# Designing a minibinder against an Escherichia coli DUF4123 protein

The target is a DUF4123 domain-containing protein from Escherichia coli, possibly a single domain of it.

Target sequence: MGNDQKISPLTFDLLGRHLQVLSQVQWEEQTGLLRYYDNRVFPLLFTHVLTNEQQATFTDIALFWIWLDRDGEINWKSGSFSPERRLTDNPEMNRVDDVQVGLMGCICDAEVLMKEKAVSELSQESYFAHCLDIAFRANDAKYFGALRDFEG

Starting 92-residue binder: MEFFLAFAELDDDEEDLAEAEEIDLSEYPLDEDLEVFEFRRPASDARLLYIRYKGNIFVGVSNDPEDREAFLEIAIRLYEALERRRRRRRRR

This is the structural model for those sequences.
Amino acid sequence: MGNDQKISPLTFDLLGRHLQVLSQVQWEEQTGLLRYYDNRVFPLLFTHVLTNEQQATFTDIALFWIWLDRDGEINWKSGSFSPERRLTDNPEMNRVDDVQVGLMGCICDAEVLMKEKAVSELSQESYFAHCLDIAFRANDAKYFGALRDFEG
Amino acid sequence: MEFFLAFAELDDDEEDLAEAEEIDLSEYPLDEDLEVFEFRRPASDARLLYIRYKGNIFVGVSNDPEDREAFLEIAIRLYEALERRRRRRRRR
Repeated sequence: MGNDQKISPLTFDLLGRHLQVLSQVQWEEQTGLLRYYDNRVFPLLFTHVLTNEQQATFTDIALFWIWLDRDGEINWKSGSFSPERRLTDNPEMNRVDDVQVGLMGCICDAEVLMKEKAVSELSQESYFAHCLDIAFRANDAKYFGALRDFEG
Repeated sequence: MEFFLAFAELDDDEEDLAEAEEIDLSEYPLDEDLEVFEFRRPASDARLLYIRYKGNIFVGVSNDPEDREAFLEIAIRLYEALERRRRRRRRR
């Protein structure tokens, strides 16, 4: 492709291309689907999973990213977009390593645990944070059983 | 099976975001500088709400189509708060 390294203003079509590529990740020899557009995982990509360079692939294309958290509260992440910003026409998928894949596994495990033990006394975000801590500790201990049994 | 991150067993429906759909804004005071589209997967409630307001990009991450109006309101408020801050810095 001729001018594949070209940079351009962020049009609607170029934005769509960047949004699509952000869901594609490379792990070793495999390409995977990262469901960053799920608001249960989206904020954790910035607090736990992605490197600063990988985070920039999200924050370069928007002035703000906005989501509702588990309690229905509005949250946002500031980005660096401006109307004058120019971005590559050919974004490349992020490469993830074993540690990042493992962190994503813990996030999924915490979500499963949270649904199994629904607790109404805590906010949903506080309860998820509790479940995530359990998943991290189980991972560190190399525990392979059901998480509901680990928090003994 | 990792439902936030999946490898090797993806089907075509899981790999693509749907084409954008223009959102009906008839109940808002329309501003010529406001455009709203959704990118969603065919088999999921998960969606990205693309909002372009006065040349700036706001992306809403949602699992619920009823979030749309809240995201629009927040995007406009965030933009206007930023513009008020910029005007204060430039006053002499």

The site includes the target's strand from Phe64 to Leu68, a loop from Leu34 to Arg40, and helical surfaces around Phe12 and Cys108. All structures and effects on binding described here are computed estimates rather than measurements. Each step makes substitutions in the binder, beginning from the running best.

## Phe3Ile + Leu5Trp + Phe71Tyr

Against the running best, Phe3Ile + Leu5Trp + Phe71Tyr likely loses heavily on binding. Originally, Phe3 lies against the target's Cys108 and Glu111, Leu5 against its Leu34, Val101 and Met104, and Phe71 against its Ile66, Trp67 and Leu68. The variant cannot be placed reliably, so no single cause emerges.

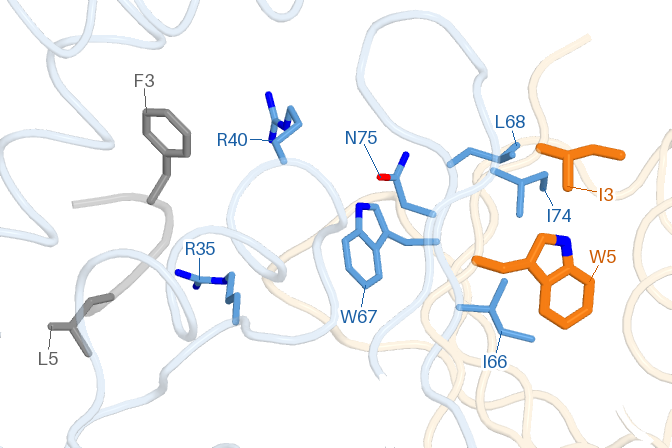
Leu5Trp and Phe3Ile overlaid on the earlier pose, with old side chains gray, new ones orange and target residues, including Arg35 and Arg40, blue. These views use one predicted model apiece and draw its polar contacts as dashes; a bond that most other predictions lack is treated as absent in the text.

## Phe3Leu + Phe7Leu + Ala46Val + Ile74Val

In comparison to the running best, the binder carrying Phe3Leu + Phe7Leu + Ala46Val + Ile74Val shows a large loss of predicted affinity. The pose changes: residue 3 moves to the target's Tyr36, Tyr37 and Trp65, while residue 7 leaves the target's Val25, Trp27 and Val101 for its Leu10, Leu15 and Phe81. The two aromatic rings may have held the binder's N-terminal loop in place.

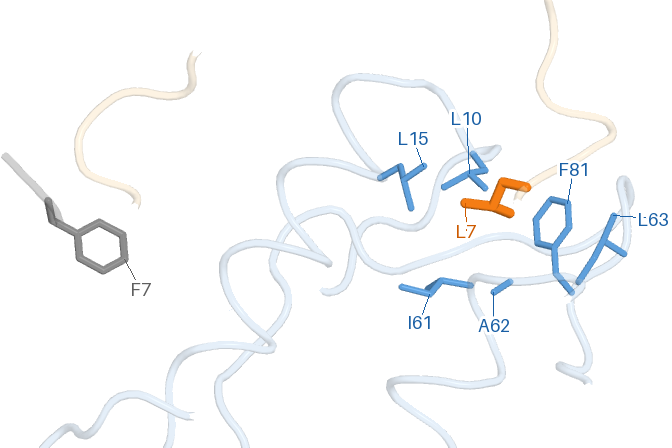
Phe7Leu near target Leu10, Leu15 and Phe81, with the old binder laid onto the new pose.

## Leu10Met + Glu15Tyr + Phe37Tyr + Phe58Leu

The complex formed with Leu10Met + Glu15Tyr + Phe37Tyr + Phe58Leu is likely much looser than with the running best. Met10 and Tyr15 settle against the target's Leu33, and Tyr15 hydrogen-bonds to the target's Thr31 backbone. However, residue 58, on the binder's third strand, loses the target's Leu63, and the binder's helix loses contacts with target Phe64 and Leu68. These losses may outweigh the gains in the loop.

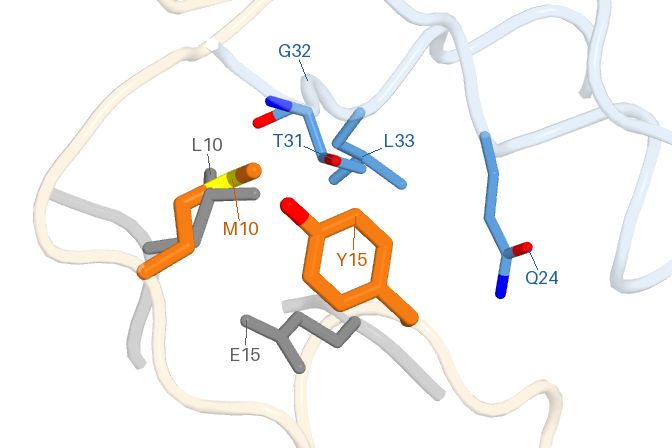
Glu15Tyr and Leu10Met beside target Thr31, Gly32 and Leu33.

## Phe3Val + Leu10Tyr + Val59Ile

Set against the running best, Phe3Val + Leu10Tyr + Val59Ile has inferior predicted binding. The pose shifts, and Val3 only grazes the target. Residue 59 gives up its backbone hydrogen bonds to target Phe64 and Ile66, and both it and Tyr10 now meet target Phe12. Losing the strand pairing is plausibly costly.

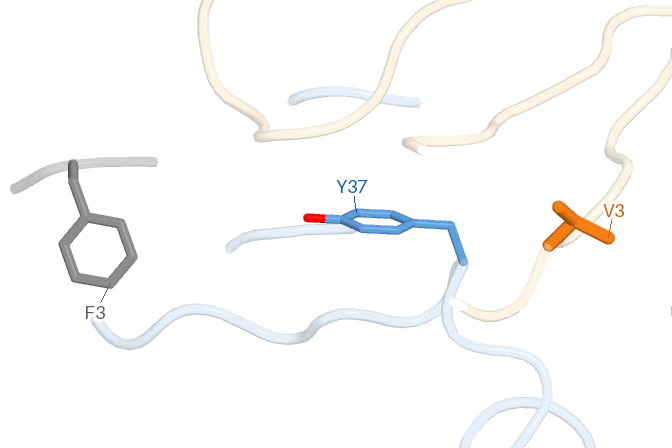
Phe3Val near target Tyr37, with the old binder laid onto the new pose.

## Leu10Phe + Val59Phe + Val61Ala

In terms of predicted binding, Leu10Phe + Val59Phe + Val61Ala is a long step backward from the running best. No dependable pose results. Both valines sit on the pairing strand and touch target Trp65, so a ring at 59 might crowd the interface, while alanine at 61 might leave a gap beside target Tyr37 and Phe42.

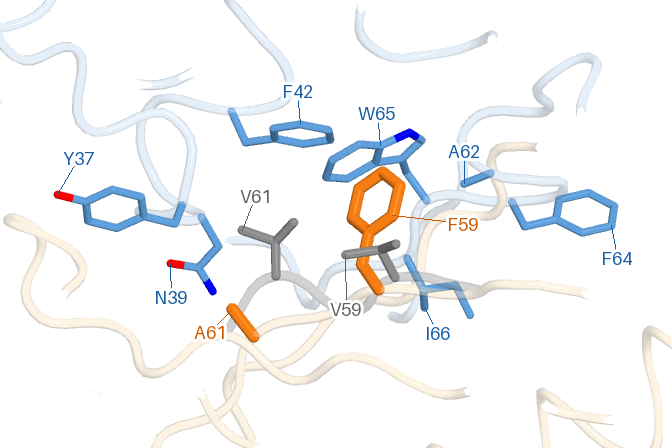
Val61Ala and Val59Phe overlaid on the earlier pose, near target Tyr37, Phe42 and Trp65.

## Arg47Lys + Leu48Met + Tyr50Ser + Gly55Asn

Against the running best, Arg47Lys + Leu48Met + Tyr50Ser + Gly55Asn likely loses on binding. On the binder's second strand, Met48 preserves the contacts with target Leu19, Tyr36 and Tyr37, but Ser50 keeps only target Phe12 and loses Leu15. A small polar side chain probably covers this hydrophobic patch poorly.

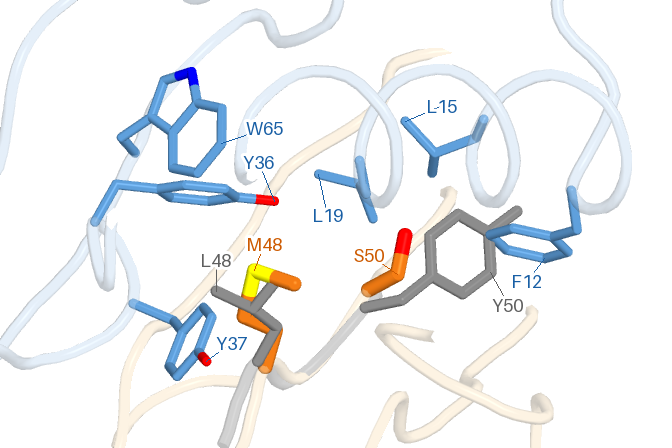
Leu48Met and Tyr50Ser near target Phe12, Leu15, Leu19 and Tyr37.

## Ala6Leu + Gly55Leu + Val59Ile + Phe71Trp

In comparison to the running best, the binder carrying Ala6Leu + Gly55Leu + Val59Ile + Phe71Trp shows a steep loss of predicted affinity. All four substitutions add bulk, including at Ala6, whose backbone pairs with target Leu33. Crowding is possible, but the model finds no trustworthy placement from which to judge.

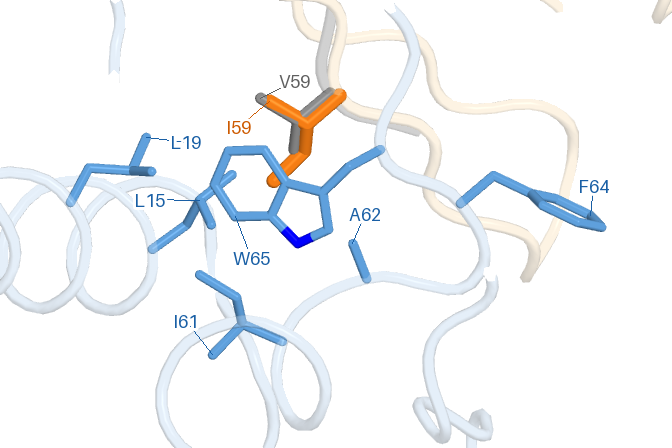
Val59Ile near target Ile61, Ala62 and Trp65.

## Val59Ile + Gly60Ala + Asn63Arg

The complex formed with Val59Ile + Gly60Ala + Asn63Arg is likely far looser than with the running best. The binder repositions, and residue 59 again loses its strand pairing. Residue 63 trades a hydrogen bond with target Asn39 for a salt bridge with target Asp38, but approaches the target's Arg35 and Arg40, which may repel it.

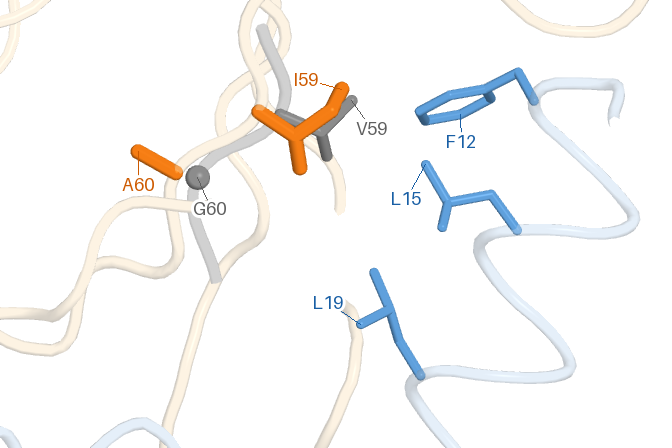
Val59Ile and Gly60Ala near target Phe12, Leu15 and Leu19, with the old binder laid onto the new pose.

## Phe4Ala + Tyr50Leu + Val59Ile

Set against the running best, Phe4Ala + Tyr50Leu + Val59Ile has superior predicted binding. Leu50 adds target Leu19 to Phe12 and Leu15. Ile59 retains the strand pairing and adds target Ile61 and Ala62, suggesting that isoleucine was not by itself responsible for the earlier losses.

Ala4 sheds the phenylalanine's extensive contacts, but the loop rearranges so that binder Leu5 covers target Val41, Cys108 and Glu111. Fuller hydrophobic packing along the strands may explain the gain, although no substitution is isolated. All three are carried forward.

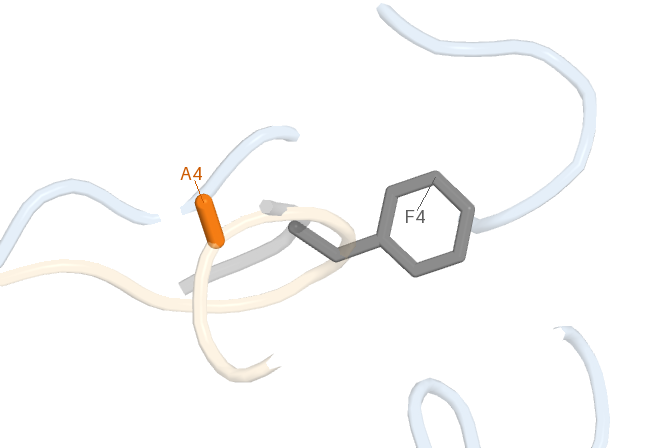
Phe4Ala, with the old binder laid onto the new pose and no target residue close enough to be drawn.

## Leu5Tyr + Glu35Arg + Asn63Gly + Phe71Ile

In terms of predicted binding, Leu5Tyr + Glu35Arg + Asn63Gly + Phe71Ile is neither a gain nor a loss relative to the running best, which is retained. Tyr5 keeps only target Cys108, residue 35 leaves target Phe12, and Ile71 holds target Ile66 and Leu68 but not Trp67. The lost contacts appear dispensable here.

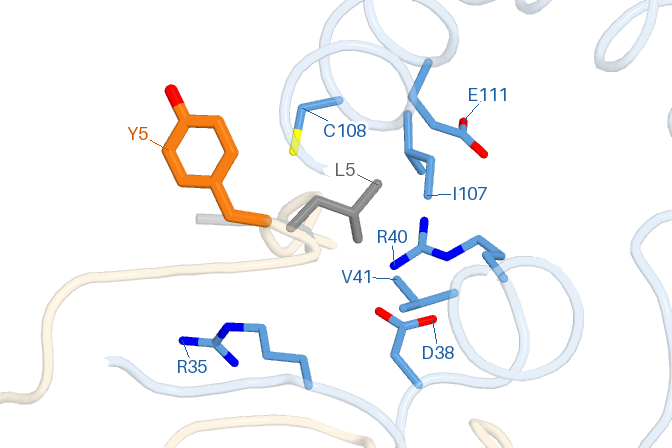
Leu5Tyr near target Arg35, Val41, Cys108 and Glu111.

## Glu35Arg + Ala46Pro + Phe58Leu

Against the running best, Glu35Arg + Ala46Pro + Phe58Leu likely loses by a wide margin. Pro46 still touches target Tyr37, while residue 58 exchanges target Leu63 for Ile66, and binder Leu50, Phe71 and Leu78 each lose a contact. Glu35Arg was tolerated in the preceding step, whereas Phe58Leu has now accompanied two large losses. The ring may help seat the strand and helix, though the proline could also contribute.

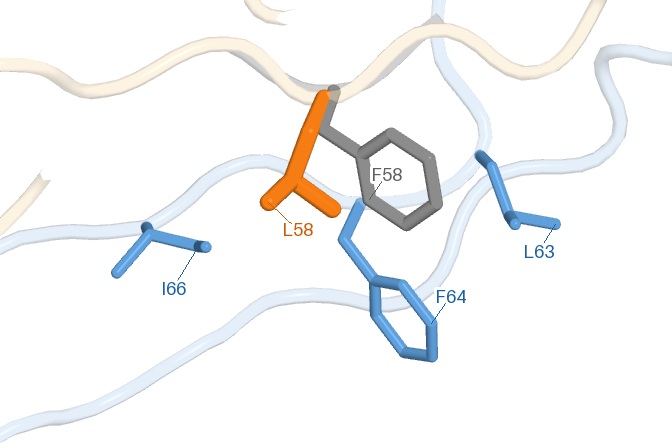
Phe58Leu beside target Leu63, Phe64 and Ile66.

## Ala4Val + Asn63His + Asp67Met + Ala75Lys

In comparison to the running best, the binder carrying Ala4Val + Asn63His + Asp67Met + Ala75Lys shows a large loss of predicted affinity. Residue 4 loses its hydrogen bond with target Arg35, residue 67 loosens from target Leu68, and binder Arg41 leaves target Tyr37. These modest changes do not readily explain so large a drop.

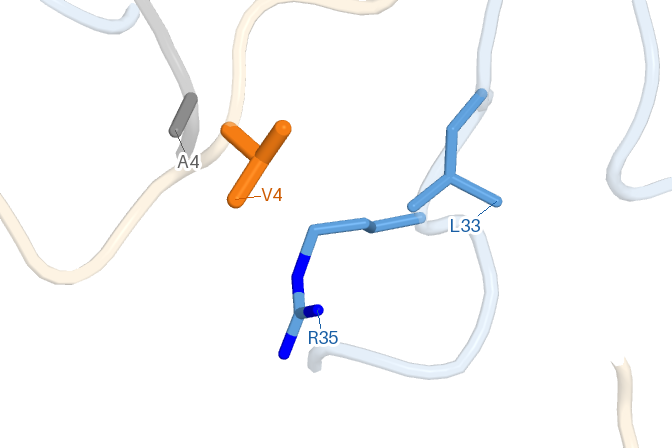
Ala4Val near target Leu33 and Arg35.

## Ala4Asp + Leu5Ile + Ala6Glu

The complex formed with Ala4Asp + Leu5Ile + Ala6Glu is likely no different in strength from the running best, which stands. All three positions lose their hydrogen bonds with target Arg35, and neither acid forms a salt bridge to it. Ile5 rests against target Met104 and Cys108. This stretch of loop appears adaptable.

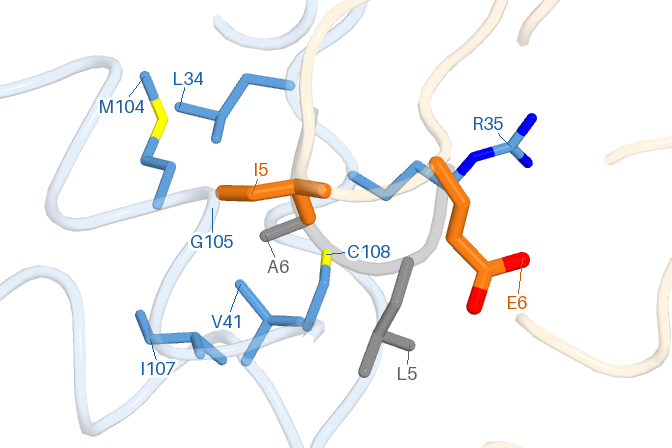
Leu5Ile and Ala6Glu near target Arg35, Met104 and Cys108.

## Leu5Phe + Asp16Pro + Leu48Val + Leu82Phe

Set against the running best, Leu5Phe + Asp16Pro + Leu48Val + Leu82Phe has indistinguishable predicted binding and is not adopted. Phe5 merely brushes target Leu33 and Leu34, Val48 loses target Tyr36, and Phe82 keeps target Leu63. Pro16 gains contacts with target Ser23 and Leu33, perhaps offsetting the losses.

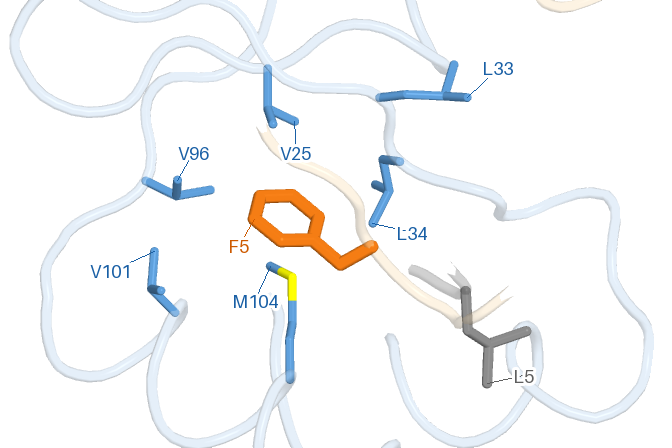
Leu5Phe near target Leu33, Leu34 and Met104, with the old binder laid onto the new pose.

## Asp16Phe + Ser44Thr + Val61Ile + Leu82Glu

In terms of predicted binding, Asp16Phe + Ser44Thr + Val61Ile + Leu82Glu is an improvement over the running best. Phe16 lies against target Gln20, where aspartate had no lasting contact. Ile61 keeps the backbone pairing with target Ile66 and the contacts with its Tyr37, Asn39, Phe42 and Trp65, possibly filling that pocket better. Thr44 stays off the interface, and Glu82 gives up target Leu63. All four are carried forward, with their individual shares unresolved.

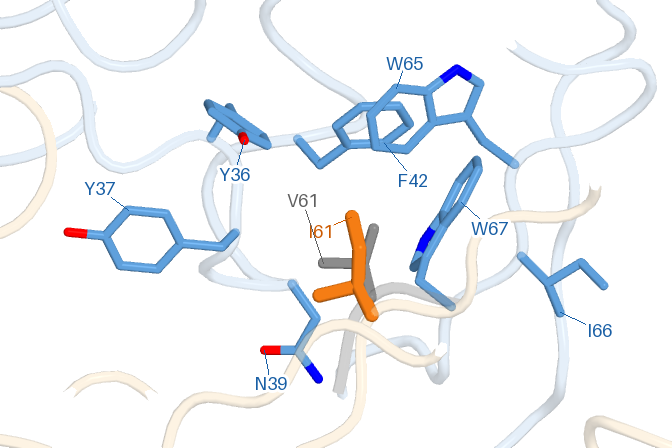
Val61Ile among target Tyr37, Asn39, Phe42 and Trp65.

## What the target wants from a binder

The best design overall carries Phe4Ala + Asp16Phe + Ser44Thr + Tyr50Leu + Val59Ile + Val61Ile + Leu82Glu. It is predicted to bind better than the start, with a confidently modelled interface.

Final sequence: MEFALAFAELDDDEEFLAEAEEIDLSEYPLDEDLEVFEFRRPATDARLLLIRYKGNIFIGISNDPEDREAFLEIAIRLYEAEERRRRRRRRR

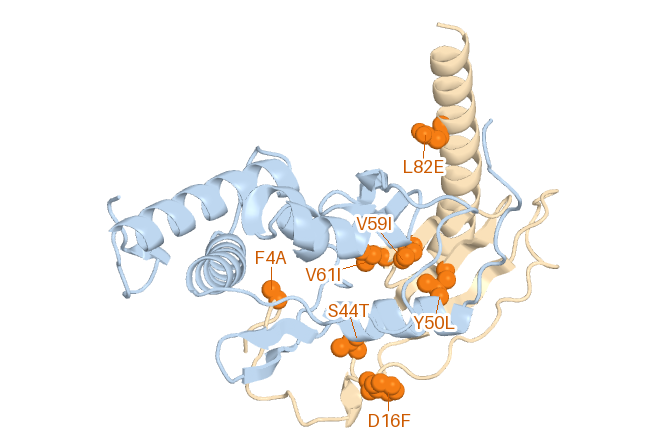
The final complex, with the target pale blue, the binder pale orange and side chains that differ from the start as orange spheres.

The predictions favor a binder strand, residues 57 to 61, that pairs with the backbone of target Leu63, Phe64 and Ile66, with branched aliphatic side chains at 57, 59 and 61 and phenylalanine at 58. Beside it, leucines at binder positions 48 and 50 cover the target's Phe12, Leu15, Leu19 and Tyr37. Hydrophobic helix residues at binder positions 71, 74 and 78 cover target Ile66 and its neighbors.

In the binder's N-terminal loop, the predictions favor keeping Phe3, near target Cys108, and Phe7, near target Trp27, while positions 4 to 6 accept more variety. An aromatic residue at binder position 16 can add contact with target Gln20.

Because substitutions came in groups, the warnings are tentative. The predictions disfavor replacing the binder's Phe3 or Phe58 with aliphatic residues, serine at 50, a ring at 59 together with alanine at 61, and arginine at 63, close to the target's own arginines.